Interviewer: The target is an RNA-binding protein from Paenibacillus, possibly one domain of it: MTDHHKFPLLAGSLSLDLVNTELVRRGRRYELLLTEADLLHWVDTMLGEGTLYKASLGSRSIQTEQEFQQVLEFRAIVREHFESIAAGEEIAEDFIALLERSIEKAPFQYKLLSGHLVPVPAGETAADVLIALAAYDALSLMAQSKLGTLKHCSNPDCVLLFMDDSGKRKWCSMKICGNRSKAARFKSQKSSNA

The starting antibody Fv, numbered sequentially along each chain, is: VH: EVQLVESGGGLVQPGGSLRLSCAASGFTLDWYHMHWVRQAPGKGLEWVAGIFIAGDKTYYADSVKGRFTISADTSKNTAYLQMNSLRAEDTAVYYCARMLSSDGRGFDYWGQGTLVTVSS VL: DIQMTQSPSSLSASVGDRVTITCRASQDISKKLAWYQQKPGKAPKLLISWASSLESGVPSRFSGSGSGTDFTLTISSLQPEDFATYYCQQYYSVPYTFGQGTKVEIK

The two are predicted to dock like this:
């Protein structure tokens, strides 16, 4: 794999990292997941970062255009709710219900692997499994009261979302928006995933 | 692309029944609120019923409670409106419409409508 | 039930005119108000959500304002394709309710 497909912000949260695969810069939308192959590359990145366990996916892989489009649809819904929360709105009951329904479609089993309790969703497709894991992550952020720290980047040309645990952050990252005056072309801002 | 297609309208006598269908494509029905809105000839818009599958919620206008039932079949990505004990005042074009969330947007996609005529 | 009252019920205007339609809710609905355009024989089309948020693909000559009980739809420079009936709708609580409509006719 090459560094040309690096994702700009990796928070270690599956749901937030999924939302941040879509950018808007200077009024132009930039889609980082143009094809099924891009989504598979993102999944590999999540595995490499430790945000996603291989055991949770098993041998499943995104196989169809329909699966790919379902993941993108779910991303759009989560982004809309995350943006509302970042703007100071309360968490909608409809959002919670949607996330719980997504988990019901791929209910979790659990395995103890290498000292970790790993969720293994019982979904029919890789899309169902991935969506259930992202939905669980979003609910976990709510349970930990972490969604209240969600902020939009202070750069008016940036739509990236991040969690500001300190209360002091203005930008999604120094690499992306903190060094913006340095001609912010971040096509290969990170080395290959670990 | 998002598309909604209603079917099942027609002529029916008072006291009769019809079932309307709203076939959805381009989106996952489970994740949205689906609604029926009707328009009597020459009149304005009237909301009739709604369903939010993920929240296991259904809603009805008072004028149709007890006579109409909204439902959905997620395997067919289709919503339904069962209309019983039909009255002349139920005569209208029936639209199905989509809403993402009651927090954010109005009805962003509508079908073309299906005509229901209740007449002797 | 929340009543939505539109004014005027109809108006005549020329291409290029500024058109203003008002909508009043019988109680505070925050900003949970949508505006729709409907042409004869067609389904309504969503123009504005959240009182002022323009839907994708809707021309910038359309704008909305208001919060609470009083809302306004403005067409800054009326075009030939804008002759239609306009509805406001609250989605604050069920039953969702529409205004009676405002017919915009060519003068």
């Amino acid at each position: 794999m090459t560094d040309h497909h690096k994702f700009p912000l990796l928070a270690g949260s599956l749901s937030l990292d999924l939302v941040n695969t879509e950018l808007v810069r200077r009024g132009r939308r930039y889609e980082l997941l143009l094809t099924e192959a891009d989504l598979l590359h993102w999944v590999d990145t999540m595995l490499g970062e430790g945000t996603l366990y291989k055991a949770s996916l098993g041998s499943r892989s995104i196989q169809t255009e329909q699966e790919f489009q379902q993941v993108l649809e779910f991303r759009a819904i989560v982004r809309e709710h995350f943006e509302s929360i970042a703007a100071g709105e309360e968490i909608a009951e409809d959002f919670i219900a949607l996330l719980e329904r997504s988990i019901e479609k791929a209910p979790f089993q659990y395995k103890l692997l290498s000292g970790h309790l790993v969720p293994v969703p019982a979904g029919e497709t890789a899309a169902d499994v991935l969506i259930a894991l992202a939905a669980y992550d979003a609910l976990s952020l709510m349970a930990q009261s972490k969604l209240g720290t969600l902020k939009h980047c202070s750069n008016p040309d940036c739509v990236l979302l991040f969690m500001d645990d300190s209360g002091k952050r203005k930008w999604c990252s120094m690499k992306i928006c903190g060094n913006r005056s340095k001609a912010a072309r971040f096509k290969s801002q990170k080395s290959s995933n670990a | 692309e998002v598309q909604l297609v209603e079917s099942g309208g027609g002529l029916v006598q008072p006291g009769g029944s019809l079932r309307l269908s709203c076939a959805a494509s381009g989106f996952t029905l489970d994740w949205y609120h689906m609604h029926w809105v009707r328009q009597a000839p020459g009149k304005g818009l009237e909301w009739v019923a709604g369903i939010f599958i993920a929240g296991d919620k259904t809603y009805y206008a008072d004028s149709v409670k007890g006579r109409f039932t909204i439902s959905a079949d997620t395997s067919k990505n289709t919503a339904y409106l069962q209309m019983n004990s039909l009255r002349a005042e139920d005569t209208a074009v029936y639209y199905c419409a989509r809403m993402l969330s009651s927090d954010g947007r109005g009805f962003d996609y509508w079908g073309q409508g299906t005509l229901v005529t209740v007449s002797s | 039930d929340i009543q939505m009252t539109q004014s005027p019920s109809s108006l005549s205007a020329s291409v290029g005119d500024r058109v203003t339609i008002t909508c009043r809710a019988s109680q505070d609905i925050s900003k949970k108000l949508a505006w729709y355009q409907q042409k004869p024989g067609k389904a309504p089309k969503l123009l504005i959500s959240w009182a002022s948020s323009l839907e994708s693909g809707v021309p910038s000559r359309f704008s909305g304002s208001g919060s609470g009980t009083d809302f306004t739809l403005t067409i800054s420079s009326l075009q030939p394709e804008d002759f239609a009936t306009y509805y406001c709708q609250q989605y604050y609580s069920v039953p969702y309710t529409f205004g009676q409509g405002t017919k915009v006719e060519i003068k």

Designer: The structures and the effect of every change come from computer predictions, not measurements.

Interviewer: The first step combines VH M99→Q, VH D103→S and VL S53→R. What happens?

Designer: In CDR-H3, M99 has no consistent target contact and D103 only grazes target A92. S53, in CDR-L2, makes no lasting contact either. The variant ranks better, so all three changes carry forward.

Q99 still has no steady partner, but S103 hydrogen-bonds to target H81 and VL R53 forms a salt bridge with target E80. VH I53 gains a backbone hydrogen bond to target R101, while VH W31 loses its bond to target S102. Removing a negative charge and adding a positive one plausibly suits this acidic patch, though this step cannot divide the credit.

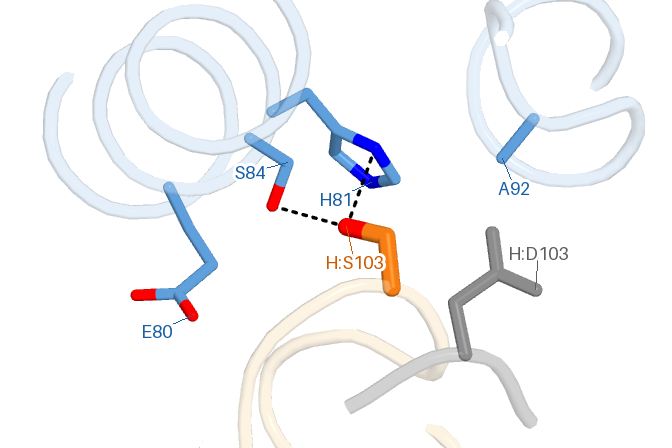
VH D103→S beside target E80, H81, S84 and A92, with the old side chain gray, the new one orange and target residues blue. Throughout, dashed lines are the polar contacts of just the one model drawn; the discussion ignores those that don't recur across predictions.

Interviewer: What about VH G55→S?

Designer: This CDR-H2 glycine brushes target A97. With serine, the design is a poorer predicted binder, and glycine stays. The contact remains just as faint, so it explains little. The loop may need a backbone shape that glycine adopts more easily.

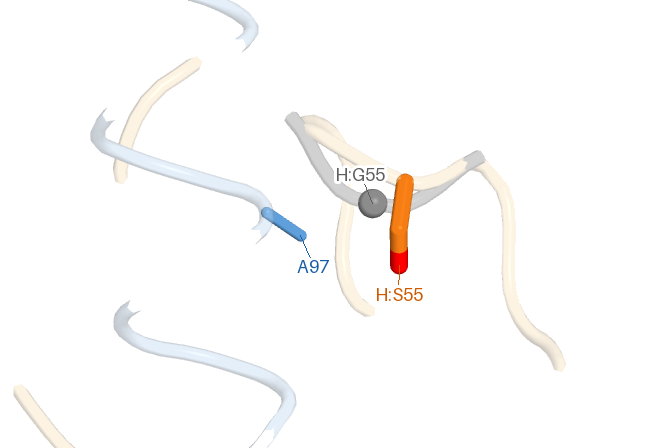
VH G55→S next to target A97.

Interviewer: And VH R105→Y?

Designer: R105, in CDR-H3, lies against target E80 and forms a salt bridge with it. Tyrosine ranks far worse and is dropped. It hydrogen-bonds to E80, including its backbone, and to target S84, while VH S101 gains a bond to target D94. These neutral bonds apparently cannot replace the charge pairing.

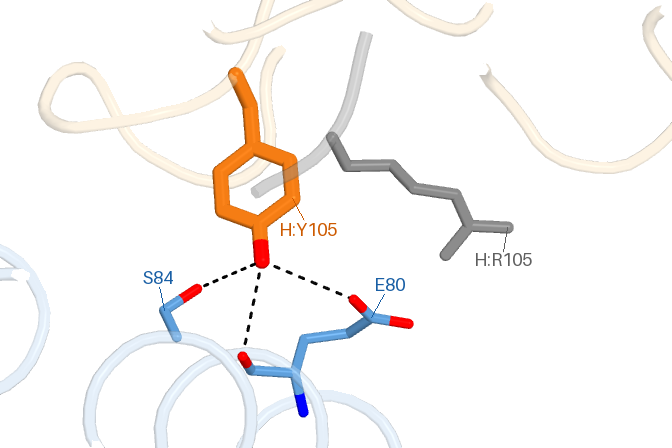
VH Y105 in place of arginine, with target E80 and S84.

Interviewer: Suppose VH G26→F, F52→V and G55→H come together.

Designer: G26, in CDR-H1, grazes target E73. In CDR-H2, F52 rests on target D94 and L98, and G55 brushes A97. The combination ranks far worse and is set aside. It has no reliably predicted placement on the target, so I cannot describe new contacts. Shrinking an aromatic contact or replacing either glycine with a bulky residue could be responsible.

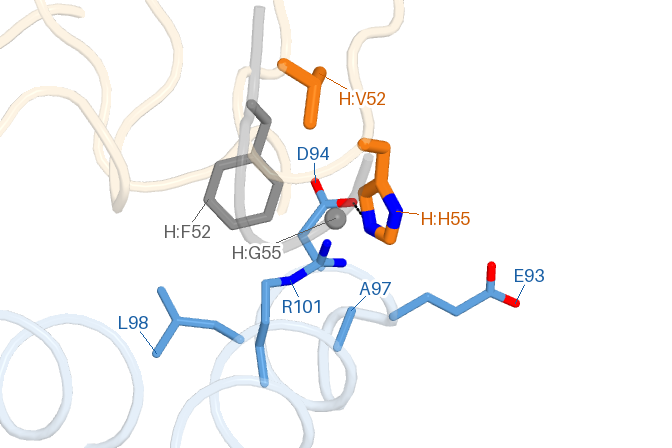
VH G55→H and F52→V, with target E93, D94, A97, L98 and R101.

Interviewer: How do VH T28→V, F52→L and R105→F fare?

Designer: T28, in CDR-H1, hydrogen-bonds to target E73 through both backbone and side chain. F52 sits against target D94 and L98, and R105 pairs with E80. This is a far poorer predicted binder, so none of the changes stays. Its binding arrangement is uncertain. It gives up a hydroxyl, the ring at 52 and a positive charge at once, and any of those losses might matter.

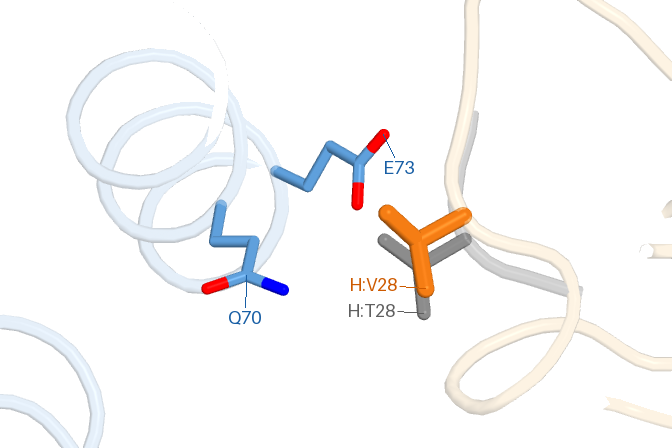
VH T28→V near target Q70 and E73, with the variant laid onto the earlier design's pose.

Interviewer: What follows from VH F27→H, H33→E and I53→L?

Designer: In CDR-H1, F27 has only glancing contact with target E73, while H33 lies against target D94 and hydrogen-bonds to it. I53, in CDR-H2, bonds to target R101 through its backbone. The variant ranks far worse, leaving the best design so far unchanged. No dependable model of the complex emerges. Glutamate at 33 might repel D94, but that change is not isolated.

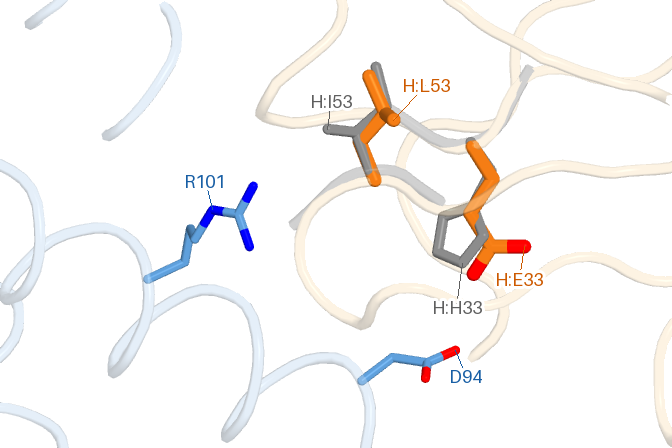
VH H33→E and I53→L, with target D94 and R101.

Interviewer: What does VH L100→Y do?

Designer: This CDR-H3 leucine nestles against target I77 and E80. Tyrosine ranks worse, so leucine remains. The ring keeps both contacts and reaches target A76, and the residue hydrogen-bonds to the backbone of A76 and I77. However, VH I53 loses its bond to target R101. The larger side chain may shift the fit enough to cancel its local gains.

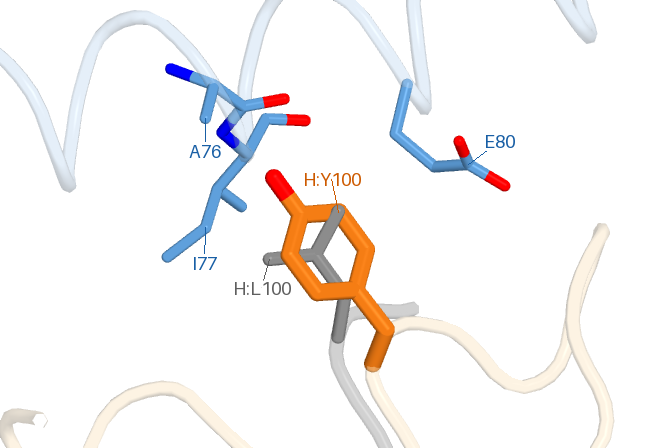
VH L100→Y against target A76, I77 and E80.

Interviewer: Next is VH S102→E.

Designer: S102, in CDR-H3, hydrogen-bonds to target D94. Glutamate gives a better predicted binder, which becomes the best design so far. E102 lies against D94 and bonds to it through the backbone, and VH S101 gains a bond to D94 too. The loop may be better seated, but two negative charges are now close together, so the contacts do not fully explain the gain.

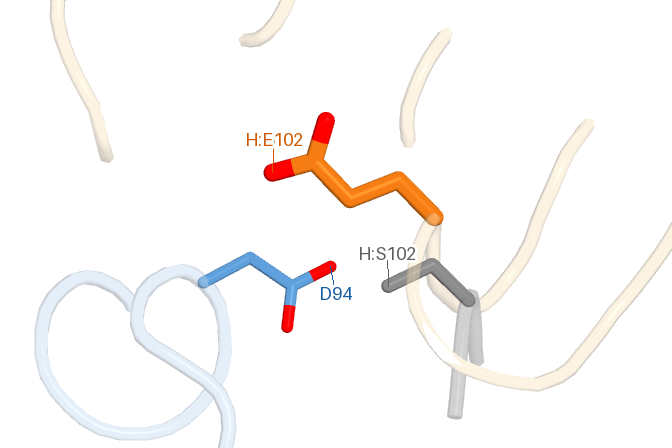
VH S102→E beside target D94.

Interviewer: And VH S103→D, which restores the starting residue?

Designer: By now S103 only skims target H81, A92 and D94. The reversal ranks far worse, and serine is kept. D103 presses against A92 and brings its charge near D94, while a salt bridge between VH D56 and target R101 disappears. Repulsion is a likely cause, perhaps sharpened by the neighbouring VH E102.

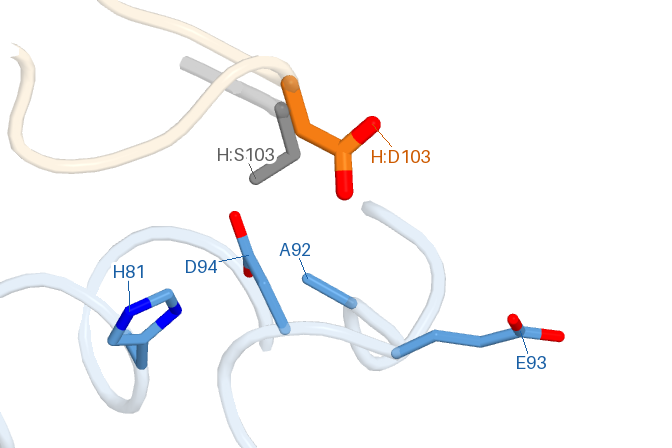
VH S103→D with target H81, A92, E93 and D94.

Interviewer: How about VH G55→I?

Designer: The glycine still just brushes target A97. With isoleucine, the design is a far poorer predicted binder and is discarded. I55 does pack against A97, VH L100 reaches target A76, and VH S101 gains packing and a hydrogen bond with target H81. But VH Y32 loses its hold on target E73 and I77, and VH D56 loses its salt bridge. Since serine also ranks worse, this position probably tolerates side chains badly, especially bulky ones.

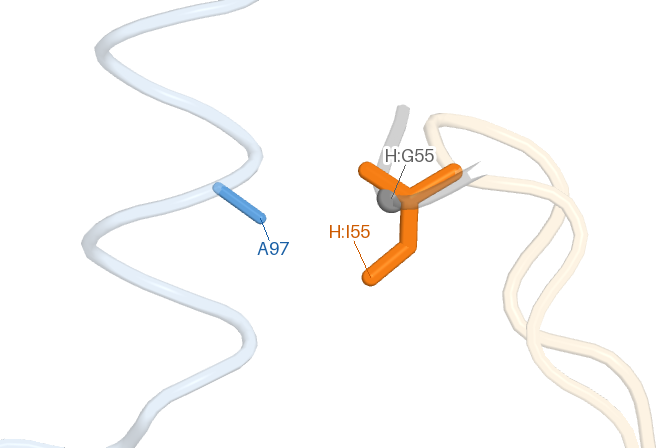
VH I55 in place of glycine, near target A97.

Interviewer: What is the effect of VH S101→G?

Designer: This CDR-H3 serine hydrogen-bonds to target D94. The variant ranks worse, so serine stays. Glycine hardly reaches D94. VH D30 gains a salt bridge with target R101, but VH D56 and R105 lose theirs with target R101 and E80. The serine may help hold the loop in position.

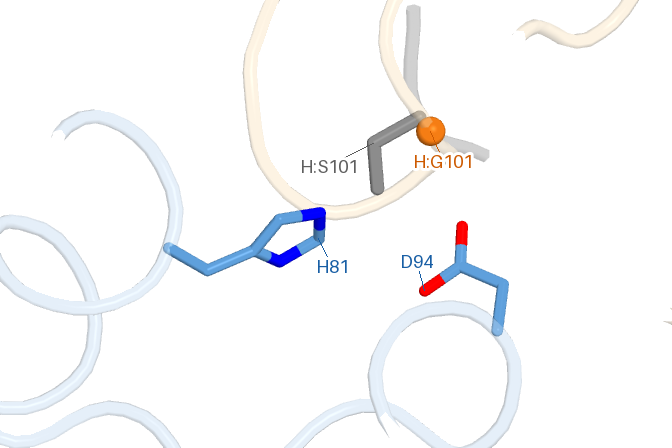
VH S101→G with target H81 and D94.

Interviewer: And VH D30→N?

Designer: D30, in CDR-H1, is only in marginal contact with target R101 at this stage. Asparagine makes a poorer predicted binder and is not kept. N30 has no consistent partner, and VH S101 loses its bond to target D94. The aspartate's charge may attract the arginine even without a steady salt bridge.

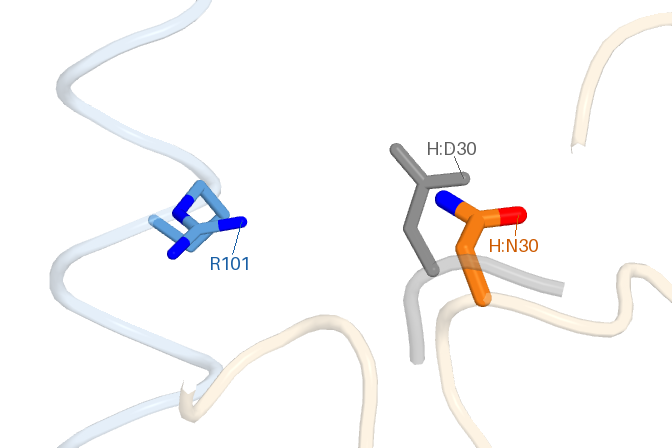
VH D30→N near target R101.

Interviewer: What happens with VH G104→L?

Designer: This CDR-H3 glycine has no regular contact with the target. Leucine ranks better and joins the best design so far. L104 settles against target E80 and H81, probably covering helix surface that glycine leaves open. VH D30 regains its salt bridge with target R101 and VH F52 packs against target A97, although VH I53 and D56 lose their links to R101.

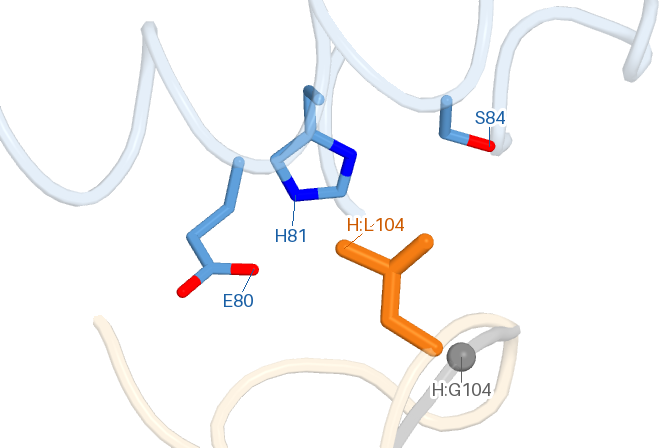
VH G104→L with target E80, H81 and S84.

Interviewer: And VH L104→I?

Designer: Leucine contacts both target E80 and H81. Isoleucine ranks about the same, so leucine is retained. I104 packs against H81 alone, which suggests that a nonpolar side chain beside the histidine matters more than its exact branching.

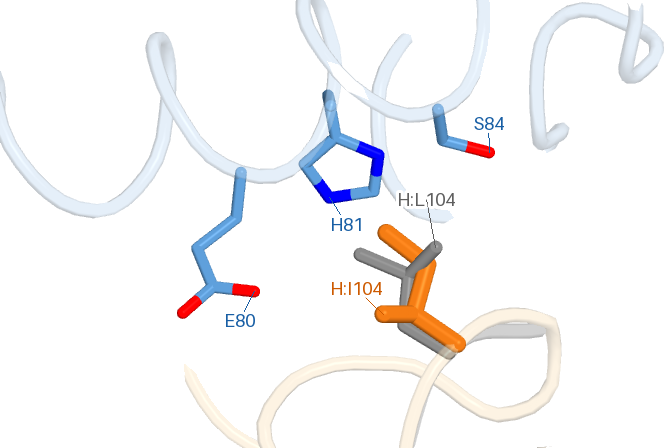
VH L104→I alongside target E80, H81 and S84.

Interviewer: What about VH T28→K, S101→I and R105→N together?

Designer: T28 hydrogen-bonds to target E73, S101 does so to target D94, and R105 forms a salt bridge with target E80. The variant ranks far worse and is left behind. The prediction cannot place it on the target with confidence. Polar contacts to three acidic residues are altered at once, so no single change can be blamed.

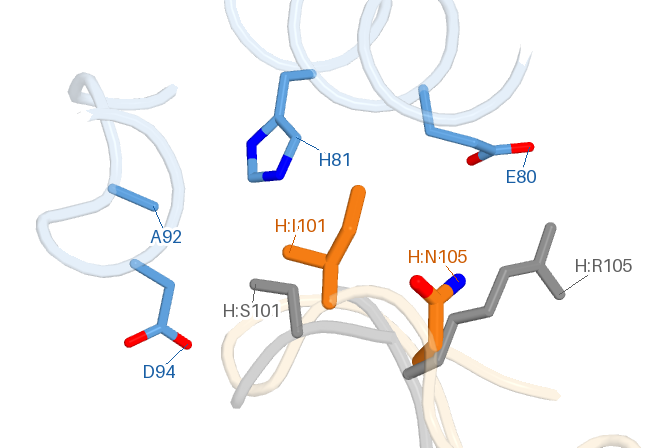
VH S101→I and R105→N, with target E80, H81, A92 and D94.

Interviewer: Which design is best overall?

Designer: The one carrying VH M99→Q, S102→E, D103→S and G104→L, plus VL S53→R. It ranks far better than the start, with a confidently predicted interface. Its sequence is: VH: EVQLVESGGGLVQPGGSLRLSCAASGFTLDWYHMHWVRQAPGKGLEWVAGIFIAGDKTYYADSVKGRFTISADTSKNTAYLQMNSLRAEDTAVYYCARQLSESLRGFDYWGQGTLVTVSS VL: DIQMTQSPSSLSASVGDRVTITCRASQDISKKLAWYQQKPGKAPKLLISWASRLESGVPSRFSGSGSGTDFTLTISSLQPEDFATYYCQQYYSVPYTFGQGTKVEIK

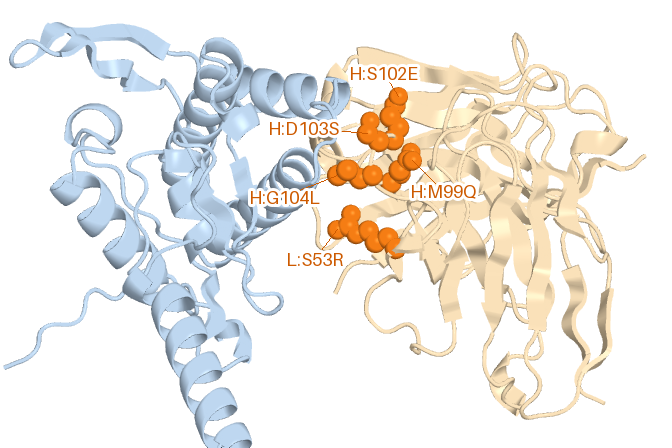
The whole final complex, with the target pale blue, the binder pale orange and side chains that differ from the start as orange spheres.

Interviewer: So what does this target want from a binder?

Designer: The predictions favor polar partners for its acidic residues: VH T28 and Y32 for E73, VH H33 and S101 for D94, and the positive VH R105 for E80. Target R101 pairs with the negative VH D30 and rests against VH A54.

Large nonpolar side chains supply the packing. VH W31 covers target Q70, E73, F74, I77, L98 and I131, VH F52 lies on D94 and A97, and VL W50 meets E89. Leucine or isoleucine at VH 104 suits target H81.

The predictions also favor glycine at VH 55 and leucine over tyrosine at VH 100. They argue against trading the charge at VH 105 for neutral hydrogen bonds, and against aspartate at VH 103, even though glutamate is favored next door at 102. Extra contacts alone do not make a better predicted binder here, particularly when established ones are lost in exchange.